# Shaping a minibinder for a bacterial UPF0033 protein

The surface we want to cover lies on a bacterial UPF0033 domain-containing protein. Its helices and neighbouring loops form a patch of methionines and prolines, bordered by tyrosines and charged side chains. Our binder is an 84-residue helical miniprotein.

The target sequence: MLLDVRGETCPYPMKKAIEAMERLPIGEVLEVLVDHPPAIDTIRMAANRYGFRMDVEPAGSGEWRIYLRRDTMR

The starting binder: SNSFFEDEYDLNSIEDLKKVLDILAKEAEGKKKMKRLVKMLRRMVRKGTEESLLLVAAVIIEIQYHGGDDRLAERKLKILNELQ

Computed backbone of the complex, before any changes:
């Protein structure tokens, strides 16, 4: 599942990521594209609250790709 | 890594949100839109719903990154009014 929130500022990236996490099928990965550095922190806060594991990687100048997946016992 | 407020305060805690907003209120001296934004954020903390608290934390995080000036405050006030 891909969510592109580049060009958006707080609180919209987090709000949209929460809505996408709610829809995410078990065992799938939500990929979020951001270009607003505070969005990394707001989405991390939401991921921690809702039991999602989060990984972040750079995706070019001023852009990041966030990977969200439900935390499991594996 | 997180901004400095998140290093000292738990933005999931109503008590800590209040402490951060008190700091922002002091820093808003001479900034009319920032004072209005802090007032709105305080009202949202008093409402206390999960959504309201997450929105307050998200705005605080953006302020930590960019600083709290009246241009930012005006944009956030517009967004928060639209979400009501």

Every structure and binding outcome here comes from a computer prediction, and none from measurement.

At the start, binder helix 4 lays L54, A58 and I61 across a patch that includes target P11, M14, T42 and M45. Binder helix 5 runs beside target residues T9 to Y12. Mutations are always in the binder, and each mutant is built from the running best and compared with it.

## Helix 4 and its surroundings

We begin with E50Y, A57F and Y65V. Binder E50 makes a salt bridge to target R49 and a hydrogen bond to target Y50, while binder A57 touches target M45. Binder Y65 covers target P37 and P38 and hydrogen-bonds to target D41. The combination is expected to hurt badly. The mutant cannot be placed reliably on the target, so we have no new contacts to interpret.

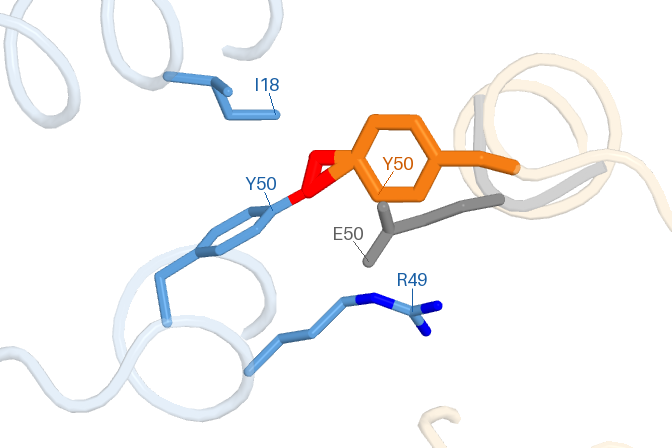
E50Y near target I18, R49 and Y50, with the old side chain gray, the new one orange and target residues blue. In every panel, a dashed line is a polar contact in that particular model; only those that persist from model to model count as bonds in the text.

Next come E50N, L54E and Y65L, which revisit two of those positions and also replace a leucine lying against target M14, M45, R49 and Y50. We expect this to hurt. Binder E54 bridges to target R49 but leaves target M45, binder N50 only grazes target R49, and binder L65 keeps just target P38. Perhaps the new charge pair cannot repay the lost nonpolar contact.

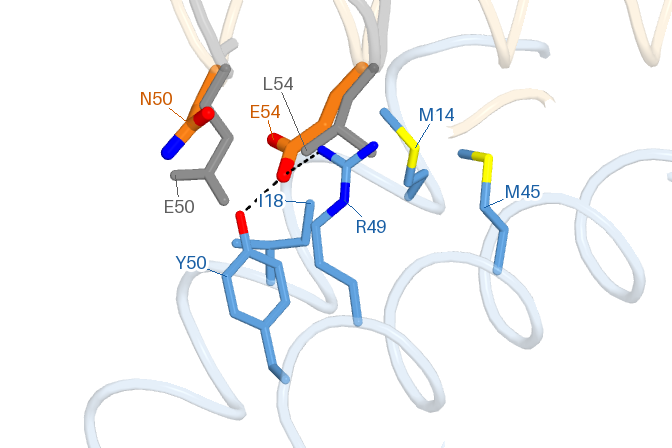
L54E and E50N beside target M14, I18, M45, R49 and Y50.

What about Y65W alone, exchanging the ring over target P37 and P38 for a larger one? It is expected to make little difference, so the tyrosine stays. Tryptophan covers both prolines and also hydrogen-bonds to target D41, suggesting that either aromatic can do this job.

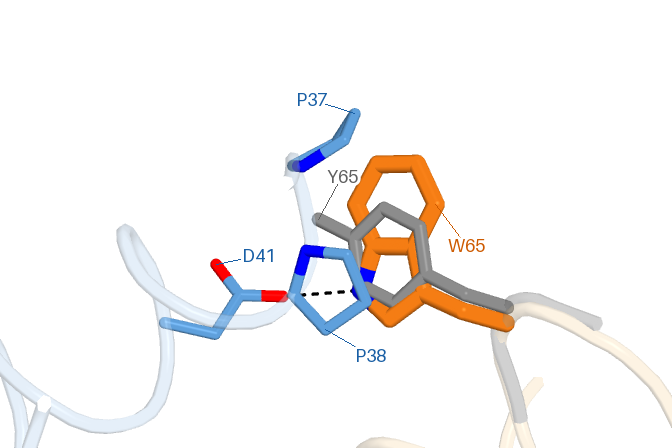
Y65W with target P37, P38 and D41.

N2K changes a loop residue that has no consistent contact with the target. The predicted outcome is essentially unchanged. Lysine finds no lasting partner either, which probably explains the indifference.

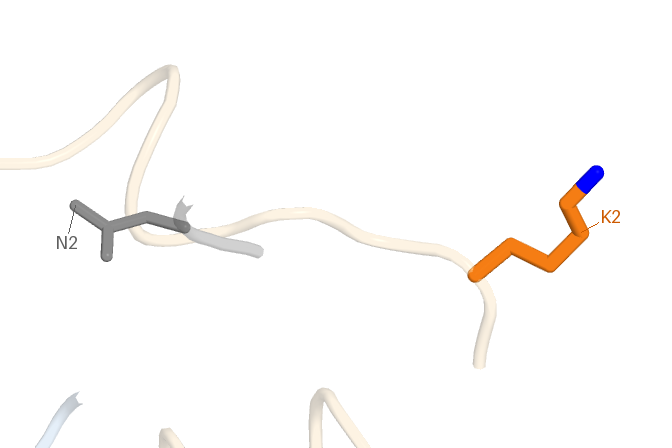
N2K, with the old binder laid onto the new pose and no target residue close enough to draw.

Now take N12D, I61N and E82K. Binder N12 brushes target M45 and R49, binder I61 rests on target P38, D41 and T42, and binder E82 grazes target Y12. Together the mutations are expected to hurt. Binder D12 gains a salt bridge to target R49 as binder E50 loses its own, binder N61 retains only target T42, and binder K82 has no regular partner. Making position 61 polar is a plausible cost, though this mutant doesn't isolate it.

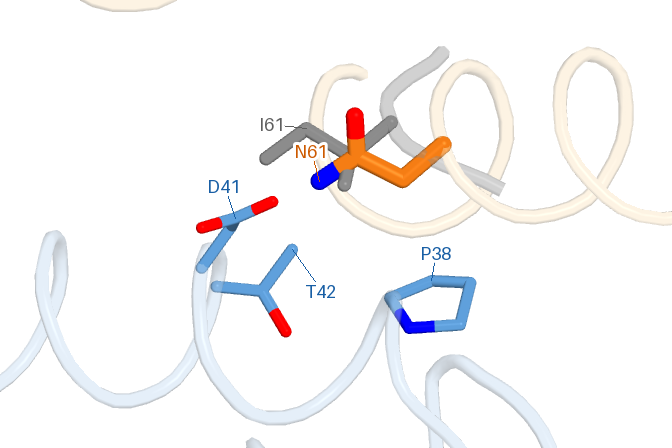
I61N with target P38, D41 and T42.

## Helix 5 and the central patch

Still working from the starting design, we try I79R, replacing an isoleucine that leans on target P11 and Y12. This is expected to help a great deal, and the mutant becomes the running best. Arginine stays against target Y12 and reaches target E8 with a salt bridge, while binder L54 gains contact with target A46. Arginine likely suits this spot because its long stem can lie along a ring while its tip reaches polar groups.

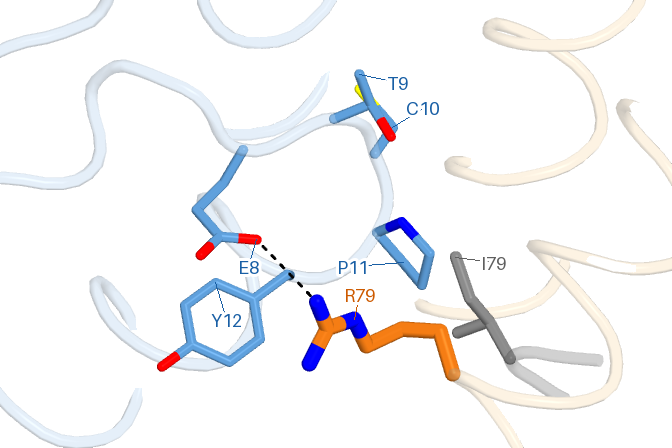
I79R beside target E8, T9, C10, P11 and Y12.

With that arginine carried forward, I61F enlarges a side chain that now touches target P38 and T42. Here the mutation is expected to hurt severely. The ring meets target D41, T42 and M45 but leaves target P38, and farther away binder R79 loses its bridge to target E8. In this background, the extra bulk may shift how the whole binder sits.

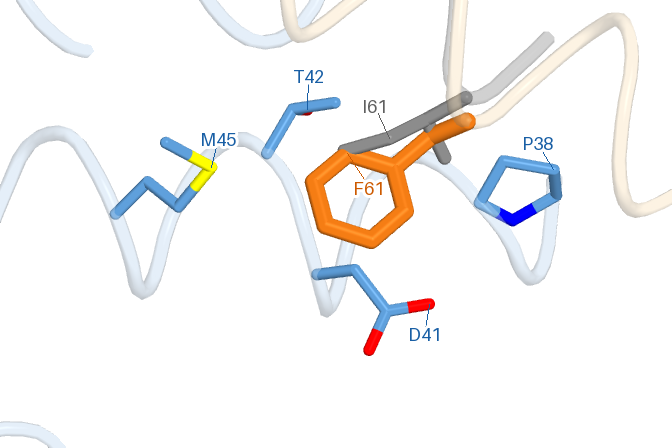
I61F among target P38, D41, T42 and M45.

The next mutant carries K18R, K39R and E50V. Neither lysine regularly meets the target, and binder E50 now simply rests against target R49. We expect the set to hurt considerably. The new arginines find no stable partners, and binder V50 touches target R49 and Y50. Binder R79 trades its bridge to target E8 for a hydrogen bond to target T9. These contacts don't readily explain so large a loss.

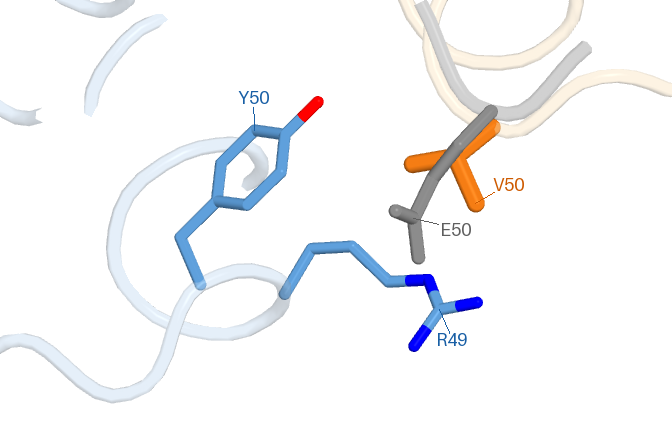
E50V next to target R49 and Y50.

Consider L54Q, A58L and E62H. Binder L54 nestles among target M14, M45, A46, R49 and Y50, and binder A58 faces target P11, M14 and T42. Binder E62 touches target C10 and hydrogen-bonds to target H36. These mutations are expected to hurt greatly, and no dependable arrangement of the complex emerges. A polar group at position 54 or crowding at 58 could be responsible, as could losing the glutamate.

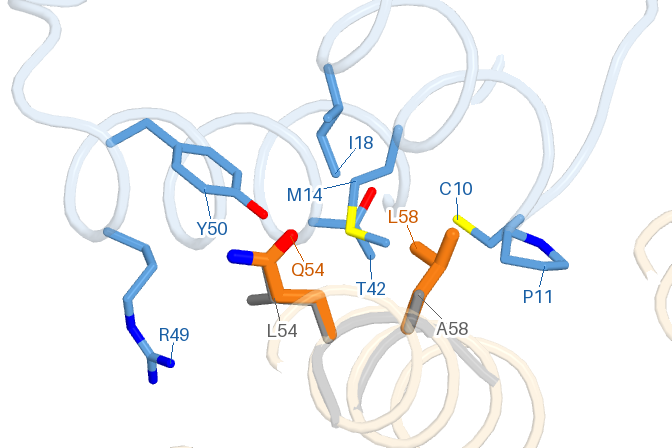
L54Q and A58L laid onto the earlier design's pose, near target residues including P11, M14, T42 and R49.

## Along the target's cysteine loop

R79K keeps the positive charge of the arginine that bridges to target E8 and touches target Y12. It is expected to hurt a lot. Lysine contacts target P11 and Y12 and hydrogen-bonds to target T9, with no bridge to target E8, and binder L54 loses target A46. Charge alone seems insufficient. Arginine's longer reach and broad hydrogen-bonding tip probably matter.

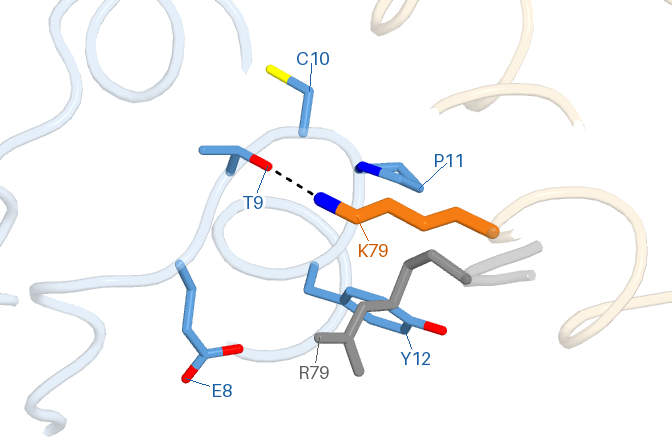
R79K along target residues E8 to Y12.

Now we combine N2R, K76W and L83W. Binder N2 lightly brushes target D41, binder K76 hydrogen-bonds to target T9 and the backbone of target C10, and binder L83 touches target Y12 and K15. The expectation is that this hurts. Binder R2 has no lasting contact, binder W76 meets target C10 without those hydrogen bonds, and binder W83 touches target P11 and hydrogen-bonds to target Y12. Two bulky rings may be awkward to fit along this loop.

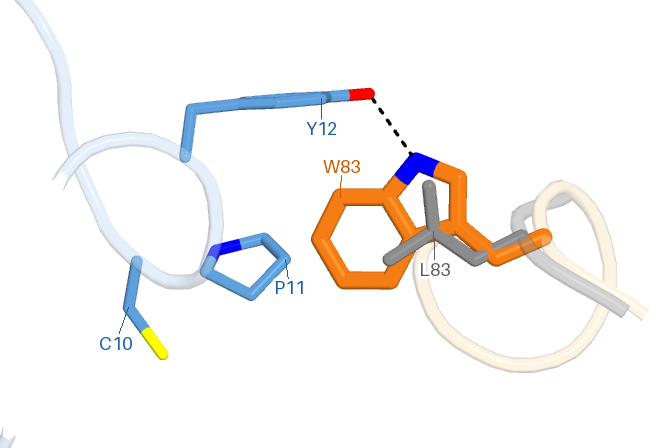
L83W near target C10, P11 and Y12, with the old binder laid onto the new pose.

E50W, K76T and R79Q replace the glutamate beside target R49, the lysine bonded to target T9 and C10, and the arginine paired with target E8. This trio is expected to hurt heavily. Binder W50 still touches target R49, but binder T76 loses hold of the loop. Binder Q79 makes the same contacts that lysine made there, so losing arginine is a likely contributor.

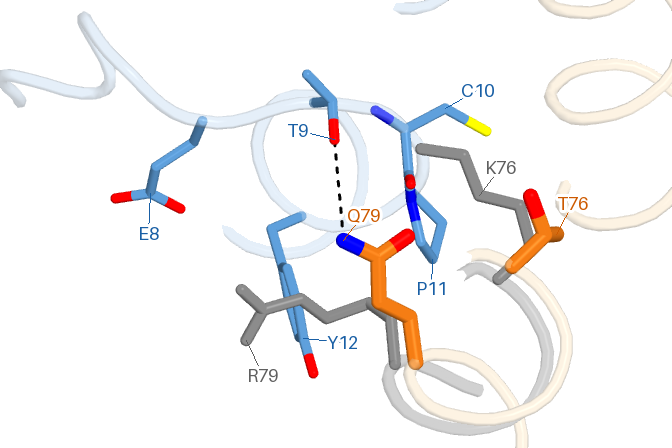
R79Q and K76T beside target residues E8 to Y12.

In the following mutant we have E62K, Y65I and R79V. The glutamate meets target C10 and H36, the tyrosine covers target P37 and P38, and the arginine meets target E8 and Y12. We expect these changes to hurt badly. The binder's placement is too uncertain to read, and we can't separate the charge reversal from the loss of the ring or the arginine.

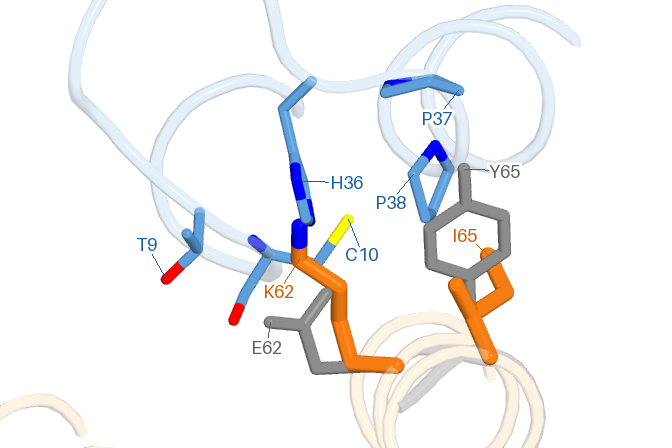
E62K and Y65I laid onto the earlier design's pose, with target T9, C10, H36, P37 and P38.

Then come S1Y, N12L and R79Y. In the running best, binder S1 hydrogen-bonds to target D41 and binder N12 to target R49, while binder R79 pairs with target E8. Taken together, they are expected to hurt substantially. Binder Y1 keeps the hydrogen bond and adds target P38, and binder L12 lies against target M45 and R49. Binder Y79 touches only target P11. The added contacts apparently don't make up for what is lost.

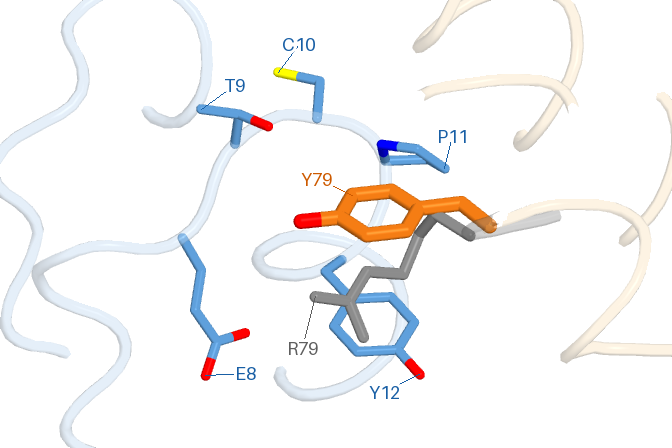
R79Y with target E8, T9, C10, P11 and Y12.

## Around target P38 and D41, and the interface rim

I61Y puts tyrosine in place of the isoleucine against target P38 and T42. This single mutation is expected to hurt sharply. Like phenylalanine, it leaves target P38 and meets target D41, T42 and M45. Binder R79 exchanges its bridge to target E8 for hydrogen bonds to target T9 and C10. Again, a large ring may disturb the seating of this particular binder.

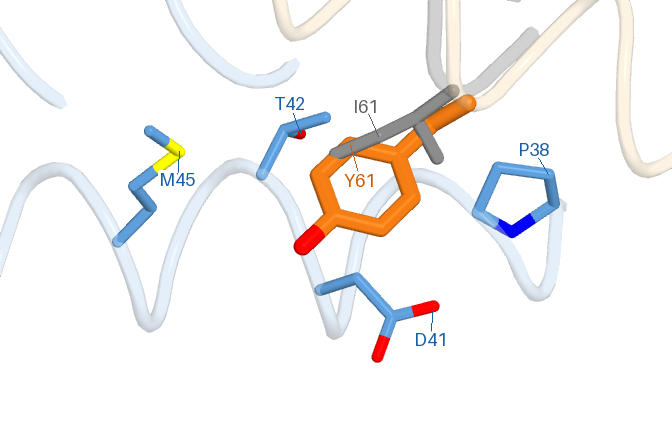
I61Y among target P38, D41, T42 and M45.

Next we take E6K, E50T and K76Q. Binder E6 sits near target D41, another negative charge. Binder E50 touches target R49, and binder K76 hydrogen-bonds to target T9 and C10. The combination is expected to help, and all three mutations join I79R in the running best.

Binder K6 now forms a salt bridge with target D41, binder T50 touches target R49 and Y50, and binder Q76 keeps the bond to the backbone of target C10. Turning repulsion into attraction is an appealing explanation, but no mutant tests it alone. Notice that binder R79 gives up target E8 and hydrogen-bonds to target T9 and C10, so a favorable prediction doesn't require that salt bridge.

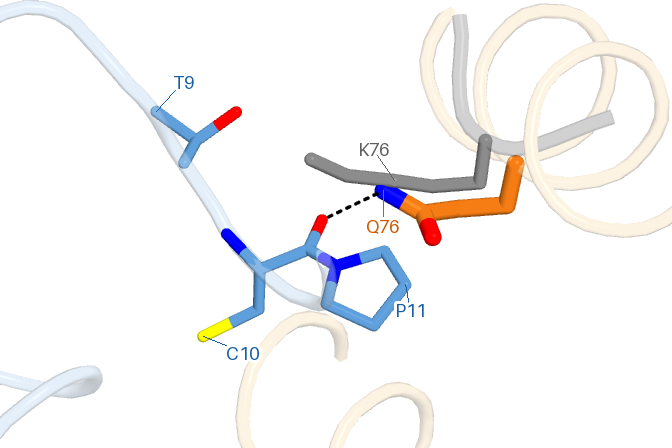
K76Q beside target T9, C10 and P11.

From there, we pair H66M with two reversions, Q76K and R79I. Binder H66 touches target H36, binder Q76 bonds to target C10, and binder R79 engages target T9 through Y12. These are expected to hurt. Binder M66 moves to target P38, and binder K76 regains target T9. Binder I79 touches target P11 and Y12, but its side chain cannot hydrogen-bond to the loop. That may be the main cost, although binder K6 also loses its salt bridge.

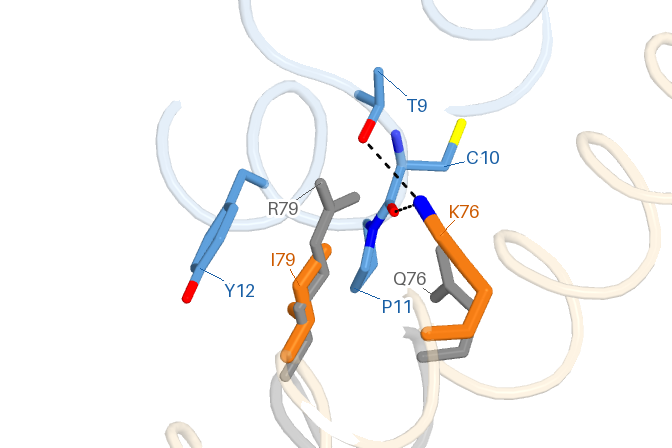
R79I and Q76K with target T9, C10, P11 and Y12.

Y65Q replaces the ring that now spans target H36, P37 and P38. On its own, it is expected to hurt a great deal. Glutamine keeps only target P38, and binder H66 loses target H36. Since tryptophan was tolerated here, we can infer that this site favors a broad aromatic face, a common partner for proline rings.

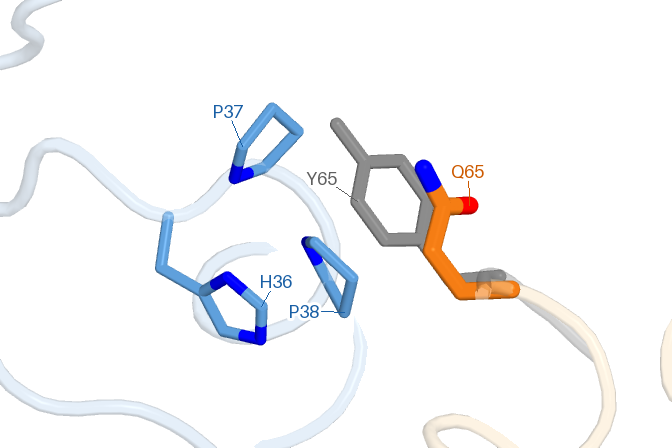
Y65Q beside target H36, P37 and P38.

We return to I61F, this time with E6K, E50T and K76Q present and the isoleucine still against target P38 and T42. It is expected neither to help nor to hurt appreciably, so isoleucine stays. The ring meets target D41, T42 and M45 as it did before. Hydrogen bonds appear between the backbone of binder N12 and target R49, and between binder E62 and the backbone of target C10. These may compensate, and the cost of a ring here seems to depend on the rest of the binder.

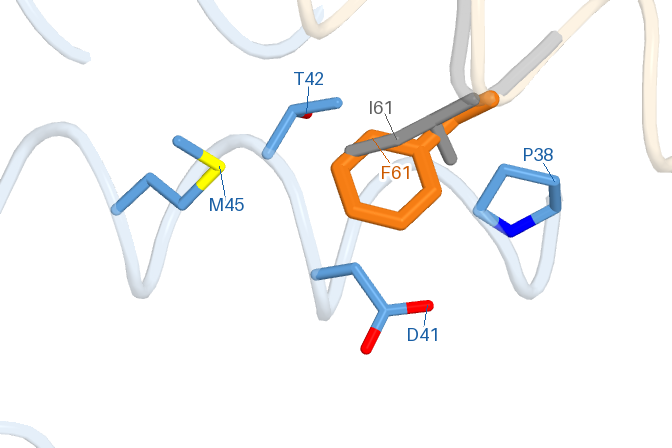
I61F with target P38, D41, T42 and M45.

## The whole interface

The best design overall carries E6K, E50T, K76Q and I79R. Together they are expected to help greatly relative to the start, and the interface is predicted with confidence.

The final binder: SNSFFKDEYDLNSIEDLKKVLDILAKEAEGKKKMKRLVKMLRRMVRKGTTESLLLVAAVIIEIQYHGGDDRLAERQLKRLNELQ

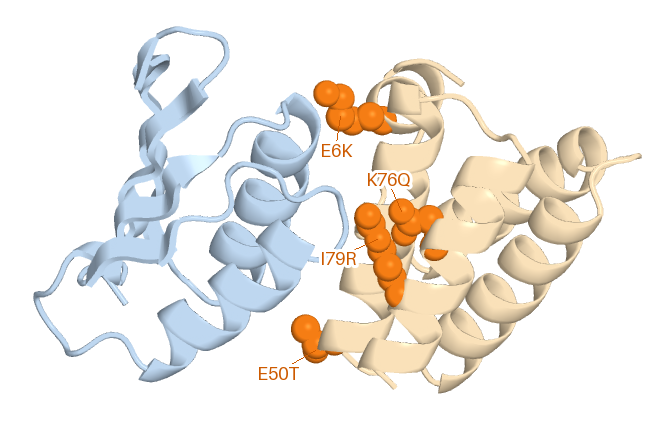
The final complex, with the target pale blue, the binder pale orange and side chains that differ from the start as orange spheres.

So what does this target want? The predictions favor a nonpolar stripe on binder helix 4, with leucine at 54, a small alanine at 58 and isoleucine at 61, covering target P11, M14, P38, T42 and M45. They favor an aromatic at binder position 65, tyrosine or tryptophan, over target P37 and P38. Most clearly, they favor arginine at binder position 79, where it can lie against target Y12 and make polar contacts with the adjoining loop. Even lysine is a poor substitute.

At the rim, the predictions favor binder K6 opposite target D41, together with binder T50 and Q76, though only as a set. Binder E62 remains as a hydrogen-bonding partner for target H36, but it is never tested alone.

They argue against giving up the binder's arginine at 79 or its ring at 65. Rings at 61 are neutral at best and can be very costly. Polar residues at 54 or 61 and extra bulk at 57 or 58 also look unwise, although that evidence comes entirely from mutants with several changes.